The target was a tetratricopeptide repeat (TPR) protein from Actinomycetes.

Target sequence: MSDEELRIKLEKLLGQLADNPDDPELYRQIAYTHDGLGLEHEAVPYYEKTLELGASDRRGTWTGYGSTLRVIGRFEDAVKAFDKGLEEFPGDPAMRAFRAMALYNLDRSREAVAELLRVLVDKEQLGGYERAAAYYAENLDETI

Starting minibinder sequence: MKKFKPSDFSGDNPALYVIDALFVMLEKDPDPSILIEFLYLTYEVQKENLPEDVREEVEKIYEEYLKSRQ

Co-folded model of the target and the binder:
Amino acid sequence: MSDEELRIKLEKLLGQLADNPDDPELYRQIAYTHDGLGLEHEAVPYYEKTLELGASDRRGTWTGYGSTLRVIGRFEDAVKAFDKGLEEFPGDPAMRAFRAMALYNLDRSREAVAELLRVLVDKEQLGGYERAAAYYAENLDETI
Amino acid sequence: MKKFKPSDFSGDNPALYVIDALFVMLEKDPDPSILIEFLYLTYEVQKENLPEDVREEVEKIYEEYLKSRQ
């Protein structure tokens, strides 16, 4: 969808919101449309409102919210957002991986790498290397 | 800095999410050897489940890494 189409969509959604100010789906679509336009700072309050009101796709909304916070440099807030999303969706691999990106931005590098290893172990994605990977996740101060 | 949109989370592919995270980390890390070895391990095990463009990027990164270690 082009920027022109997204601006038209945004204008329409804002008009609909004026008539339906408690509809969480409108806030969710407005947040996503701002993200599509590269307006991440403007997207944040709409993400927060849709989550407050009860977004219909909460998994995607938490993931989008945390990702938007990270992109605008609010790394600690991104970690907090992903932690809240993971309370609702324990073990969600996308939220865990993107949370690790935010941890890395905060110079918590060993913790971030350990978390990525744990995602692959928990999801059995290492074809039999899971025990070795779990060991390295617990012992990242050791030289490989 | 790479942006991730809600549509970028289609399907349940943990290896792809981890590889995407490693790509982001490699953009910032000045000494990336442990990240590149982790990237390649994940790729080697999961490559049949990865998009072709992702596989090509991992192979490029690892080939360059091996040359640098001659």

All structures and binding effects described here were predicted by computation, and none was measured in a laboratory.

The first variant made the binder mutations K2M/V18L/A21S, and its predicted affinity was far lower than that of the starting design, which remained the baseline. In the binder's first helix, V18 had rested against target L116, V119 and L120, and A21 against target A97, M101 and L116. Binder K2 had hydrogen-bonded to target R70 through a backbone contact. The variant could not be placed reliably on the target. A longer side chain at 18 or a hydroxyl at 21 may have disturbed the nonpolar fit, but neither was tested alone.

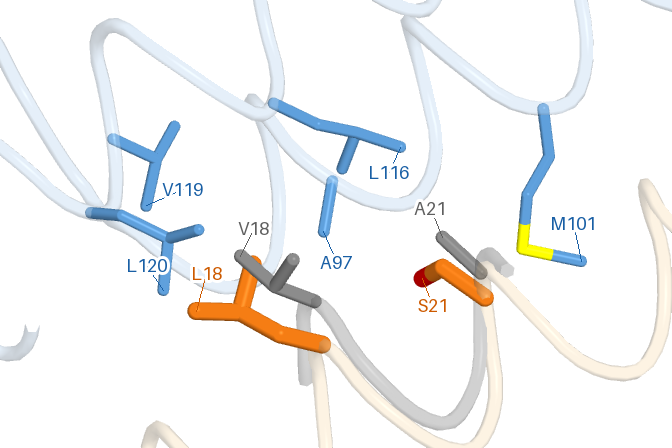
V18L and A21S, with old side chains in gray, new ones in orange, and target A97, M101, L116, V119 and L120 in blue. In every panel, a dashed line is a polar contact in that particular model; only those that persist from model to model count as bonds in the text.

K28R left predicted affinity about the same and was not kept. The lysine, in the binder's first helix, had only grazed target Y104 and N105. Arginine grazed N105 alone, and binder I34 lost its contact with target I144. Exchanging one long, positive side chain for another probably mattered little at so lightly engaged a position.

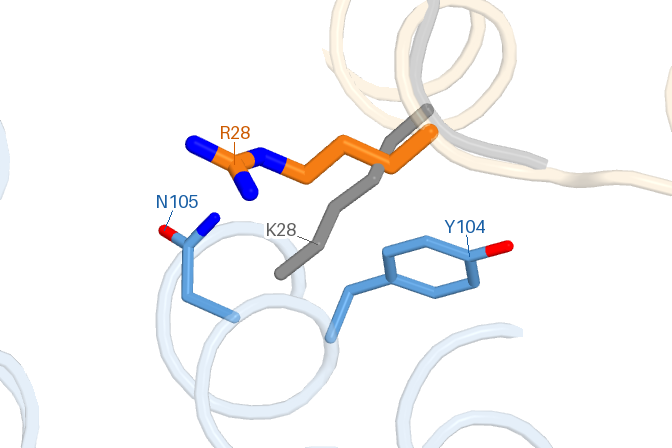
K28R beside target Y104 and N105.

With F9Y/L35F/F38E, predicted affinity was much lower. Binder loop residue F9 had touched target T63 and F98. In the binder's second helix, L35 had met target Y104, while F38 covered target V113, L116, L117 and L120. No dependable bound structure emerged. A carboxylate facing that hydrophobic patch was a plausible cause, since burying a charge means stripping away its water, although the other mutations could have contributed.

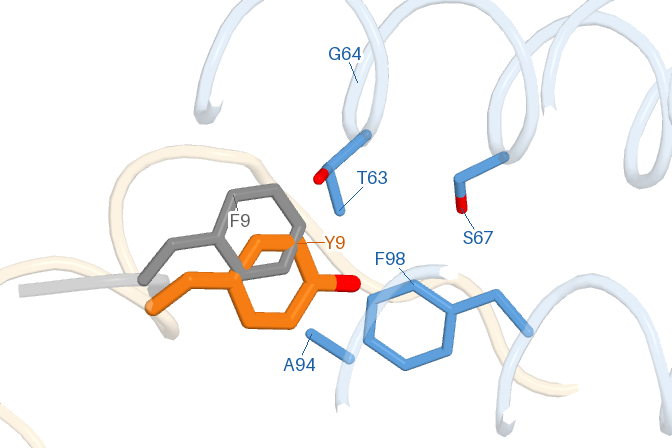
F9Y with target T63, G64, S67, A94 and F98.

D20Y gave higher predicted affinity and became the baseline. The aspartate in the binder's first helix had scarcely reached target M101, whereas tyrosine lay against both M101 and F98 of the target. An aromatic ring presumably suited these nonpolar neighbors better than a short, charged group. The gain came even though binder K3, F4 and P6 lost packing against target E40, F98 and Y32, respectively.

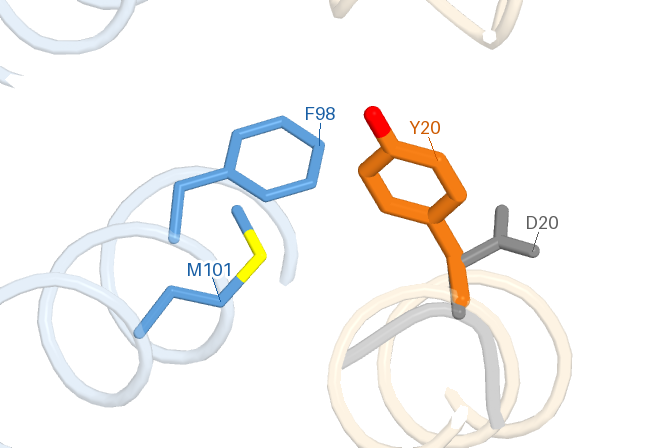
D20Y beside target F98 and M101.

Predicted affinity was far lower for Q46H. Like the glutamine it replaced in the binder's second helix, histidine sat against target Q125 and hydrogen-bonded to its backbone. Elsewhere, binder A15 gained contact with target Q125, and binder F9 left target F98. These small changes did not explain so large a loss.

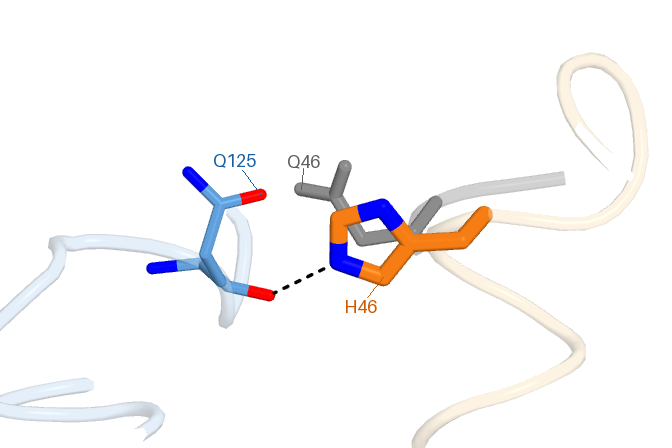
Q46H next to target Q125.

D12P/V24E/F38K also had much lower predicted affinity. In the baseline, binder loop residue D12 had just brushed target P93, binder V24 had leaned on target M101, and binder F38 had occupied the hydrophobic patch around target L116 and L117. The variant had no trustworthy binding arrangement. Two nonpolar contact residues had become charged, and lysine at 38 seemed especially ill-suited to its surroundings, though the effects could not be separated.

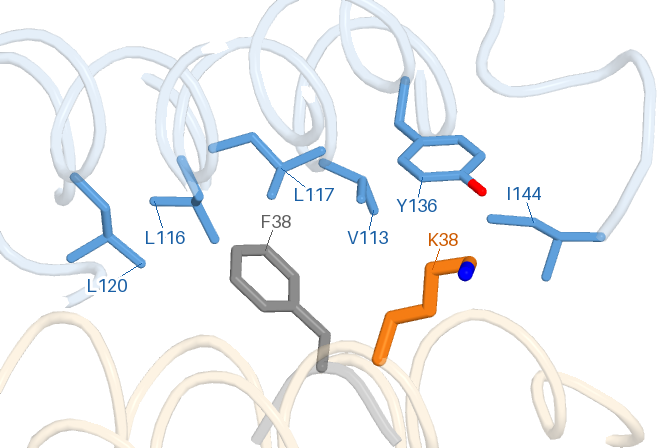
F38K, laid onto the earlier design's pose, with target V113, L116, L117, L120, Y136 and I144.

For P32S/I34E/V45N, predicted affinity was far higher, and all three mutations joined D20Y in the baseline. In the binder's second helix, I34 had touched target I144; glutamate instead formed a salt bridge with target R110 and a hydrogen bond to target Y136. Binder N45 met target L126 as valine had, and loop position 32 made no lasting contact in either form. Binder K3 gained a salt bridge to target E40, and binder F9 and M25 picked up target A94 and A100, respectively, while binder Y20 lost its packing on target F98 and M101. The polar partnerships of E34 offered an attractive explanation, but the credit belonged to the set.

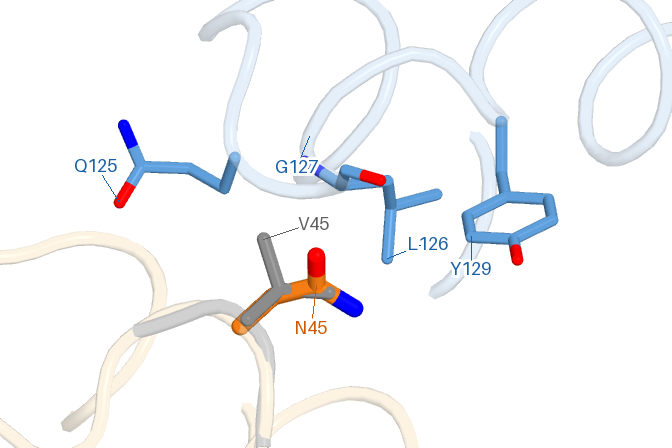
V45N with target Q125, L126, G127 and Y129.

A21F/M25V/K28L brought a large drop in predicted affinity. All three sites lay in the binder's first helix. F21 retained alanine's partners and added target F98, while V25 kept target Y104 but traded target A100, A112 and L116 for M101 and V113. In this baseline, binder K28 had lain against target Y104, hydrogen-bonded to its backbone and formed a salt bridge with target D107; leucine did none of this. The binder shifted on the target, perhaps because bulk had been redistributed along a closely fitted helix face.

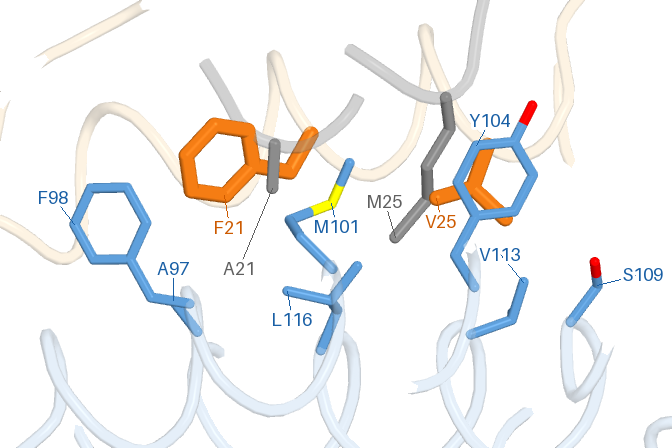
M25V and A21F among target A97, F98, M101, Y104, S109, V113 and L116.

F38E alone made predicted affinity far lower. Glutamate abandoned target V113, L116, L117 and L120 and lay against target Y129 instead. The binder moved, separating its P14, Y17 and A21 from target Q125, P93 and A97, respectively. This isolated mutation supported the inference that the hydrophobic patch accommodated a charge poorly.

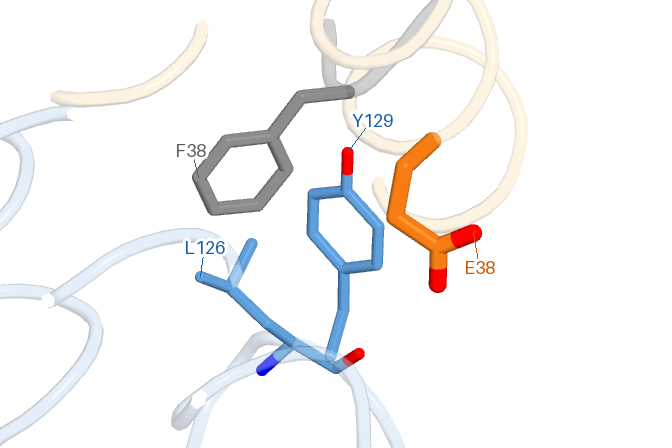
F38E, with the old binder laid onto the new pose, near target L126 and Y129.

Q46N made no appreciable difference to predicted affinity, and the baseline stood. Asparagine, an amide one carbon shorter than glutamine, preserved the hydrogen bond to the backbone of target Q125 but no longer packed against that residue. The packing apparently contributed little.

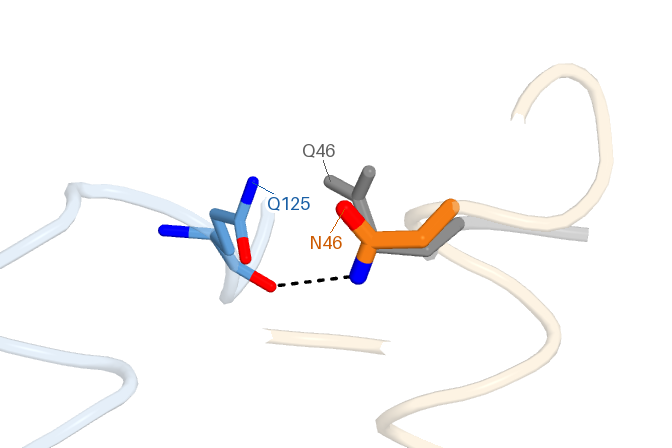
Q46N next to target Q125.

Predicted affinity fell sharply with M25F. The methionine in the binder's first helix had nestled among target A100, Y104, A112 and L116, and with phenylalanine no reliable complex was obtained. Both side chains are hydrophobic, so shape was the likely problem: a slender, flexible methionine can follow a space that excludes a rigid ring.

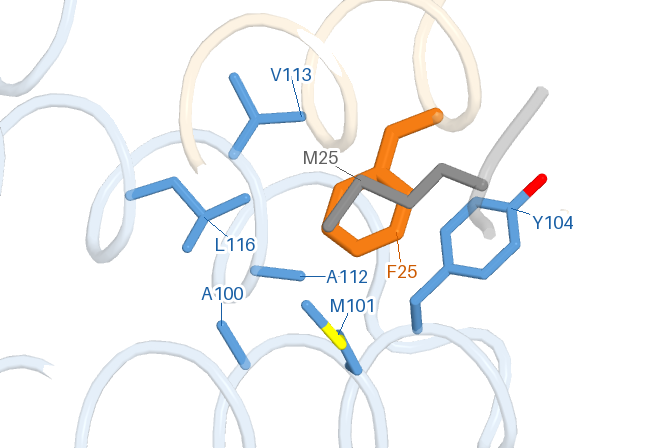
M25F among target A100, M101, Y104, A112, V113 and L116.

With V24E, predicted affinity was essentially unchanged, and the mutation was not adopted. Glutamate maintained valine's contact with target M101 and added a salt bridge to target R70, but binder A21 lost target A97 and binder M25 lost target A112. The new charge pair may only have offset the lost packing and the cost of shedding water. The result also pointed away from V24E as the main problem in D12P/V24E/F38K.

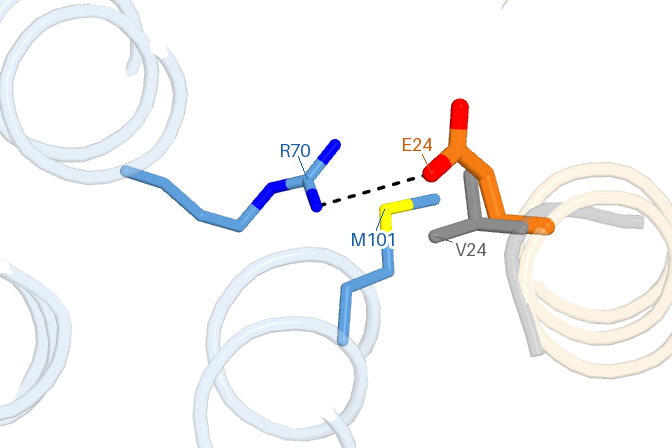
V24E with target R70 and M101.

Q46S likewise left predicted affinity level with the baseline, which was retained. Serine made no persistent target contact, giving up both the packing and the backbone hydrogen bond at target Q125. That bond therefore appeared dispensable. Binder P14 also lost target Q125, and the salt bridge from binder E34 to target R110 disappeared, a reason for caution in attributing the earlier gain to that bridge alone.

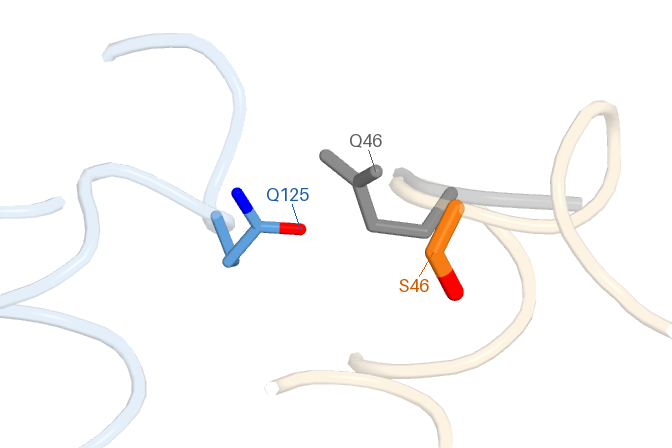
Q46S next to target Q125.

F9I had about the same predicted affinity as the baseline and was set aside. Phenylalanine in this binder loop had touched target A94 and F98. Isoleucine held only F98, while binder P6 gained contact with target G64. A smaller hydrophobic side chain seemed sufficient here.

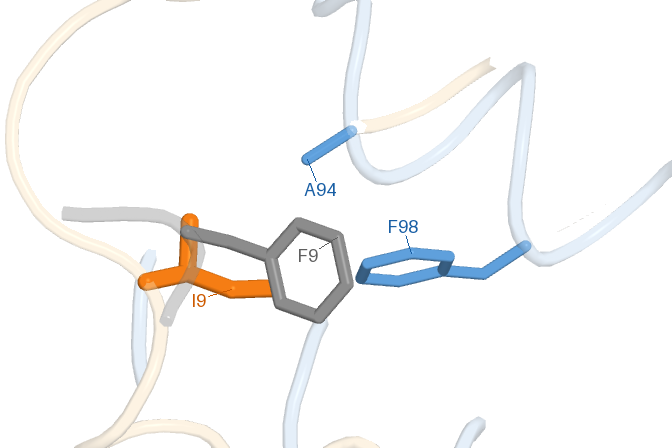
F9I beside target A94 and F98.

The variant A15W/F38T/N45Y showed much lower predicted affinity. Binder A15 had hardly reached the target, whereas tryptophan spread over target L120, Q125, L126 and Y129. Binder position 45 switched from target L126 to Y129. Binder T38 kept target V113 and L117 but lost L116 and L120, and binder K3 and F9 lost their contacts too. The small, polar threonine may have covered the patch poorly, or the two larger rings may have crowded the interface. Either way, tryptophan's new contacts did not ensure a better design.

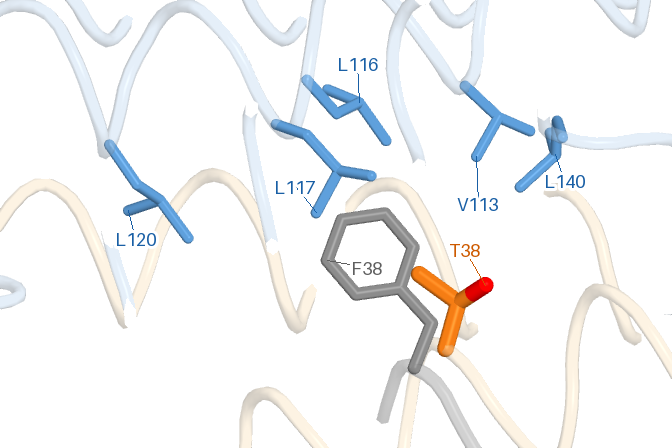
F38T with target V113, L116, L117, L120 and L140.

A21I/F23Y/D29N lowered predicted affinity greatly. Binder A21 had fitted between target A97, M101 and L116, and binder loop residue D29 had touched and hydrogen-bonded to target Y104. Binder F23 had no stable target partner. The variant's position on the target was too uncertain to interpret. Serine, phenylalanine and isoleucine at 21 had each accompanied a large loss, consistent with a preference for a small nonpolar residue, but always alongside other mutations.

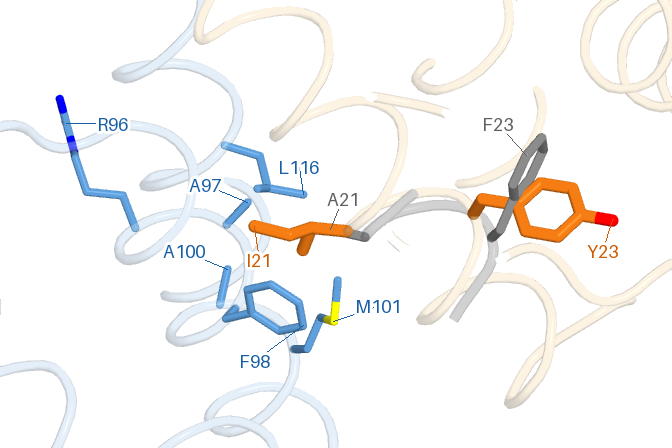
A21I and F23Y, laid onto the earlier design's pose, with target R96, A97, F98, A100, M101 and L116.

For L35P, predicted affinity was again far lower. Leucine had rested on target Y104, whereas proline made no sustained contact. Binder D29 also lost its packing on Y104, and binder F9 and M25 lost target A94 and A100, respectively. Proline lacks a backbone amide hydrogen and restricts backbone geometry, so it may have distorted the binder's second helix as well as removing a hydrophobic contact.

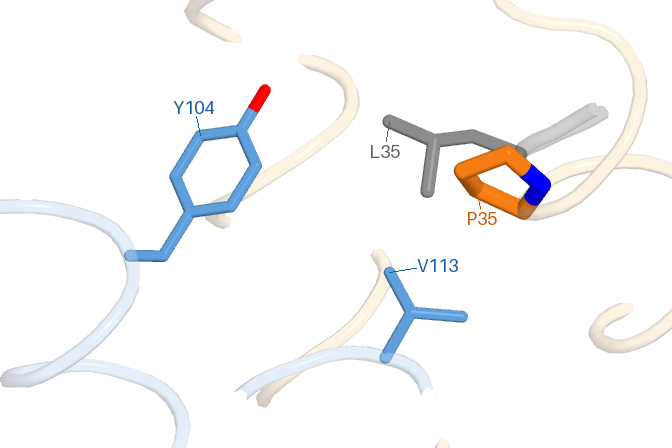
L35P near target Y104 and V113.

P6A/L16G/F38L produced no clear change in predicted affinity and was not carried forward. Binder A6 only skimmed target F98, where proline had made no steady contact, and position 16 stayed unengaged. Of phenylalanine's partners, binder L38 retained only target L117. Binder K3 and F9 lost their contacts, but binder Y20 regained target F98 and M101, and binder A15 met target Q125. Leucine may have been tolerated because it kept position 38 hydrophobic, although compensation elsewhere was also possible.

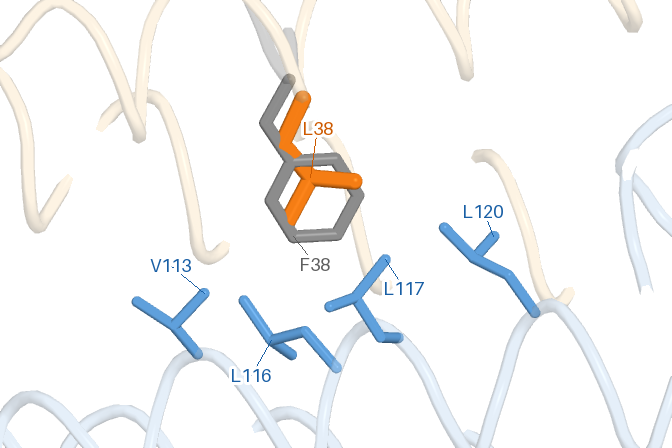
F38L with target V113, L116, L117 and L120.

Predicted affinity was much lower with D12I/P14Y/A15S. Binder I12 lost aspartate's slight contact with target P93. Early in the binder's first helix, Y14 touched target P93, K123 and Q125, just as proline had. Binder S15 gained a hydrogen bond to target Q125, while binder Q46 let go of that residue. Since Q46S had surrendered the same interactions without penalty, the contacts gave no clear explanation. Proline may have helped shape the start of the helix.

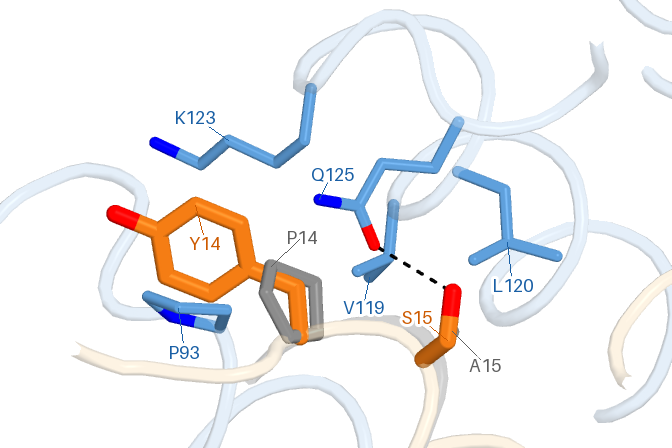
P14Y and A15S with target P93, V119, L120, K123 and Q125.

The best design overall carried D20Y/P32S/I34E/V45N. Its predicted affinity was far higher than that of the starting design, and its interface was modelled with confidence.

Final sequence: MKKFKPSDFSGDNPALYVIYALFVMLEKDPDSSELIEFLYLTYENQKENLPEDVREEVEKIYEEYLKSRQ

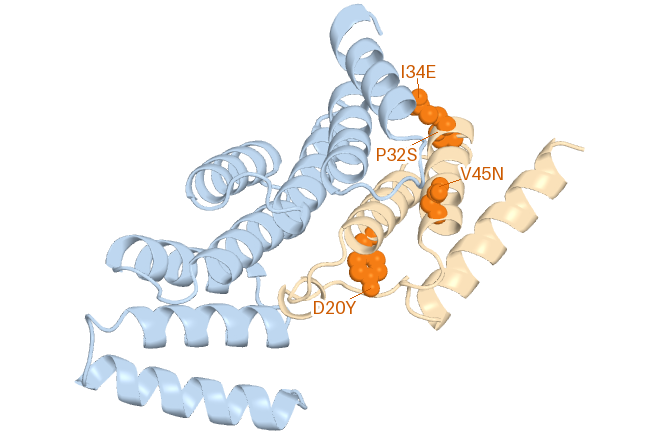
The whole final complex, with the target in pale blue, the binder in pale orange, and side chains that differ from the start as orange spheres.

Taken together, the predictions favored a binder whose two helices laid closely fitted nonpolar side chains across the target surface formed by A97, M101, Y104, V113, L116, L117 and L120. On the binder, that meant a flexible methionine at 25, leucine at 35 and a sizable hydrophobic residue at 38, either phenylalanine or possibly leucine. Valine at 18, a small alanine at 21 and proline at 14 also appeared worth preserving, although that evidence came only from combined mutations.

Around this core, the predictions favored tyrosine over aspartate at binder position 20, even though its packing did not persist in the final model. They also favored S32, E34 and N45 as a group, with the glutamate facing target R110 and Y136. Binder K28 and D29 supplied further polar contacts around target Y104 and D107. There was room for isoleucine at binder position 9, glutamate at 24, and asparagine or serine at 46, none with a clear benefit. The binder changes to avoid, according to the predictions, were a charge at 38, phenylalanine at 25, proline at 35, histidine at 46 and probably added bulk at 21.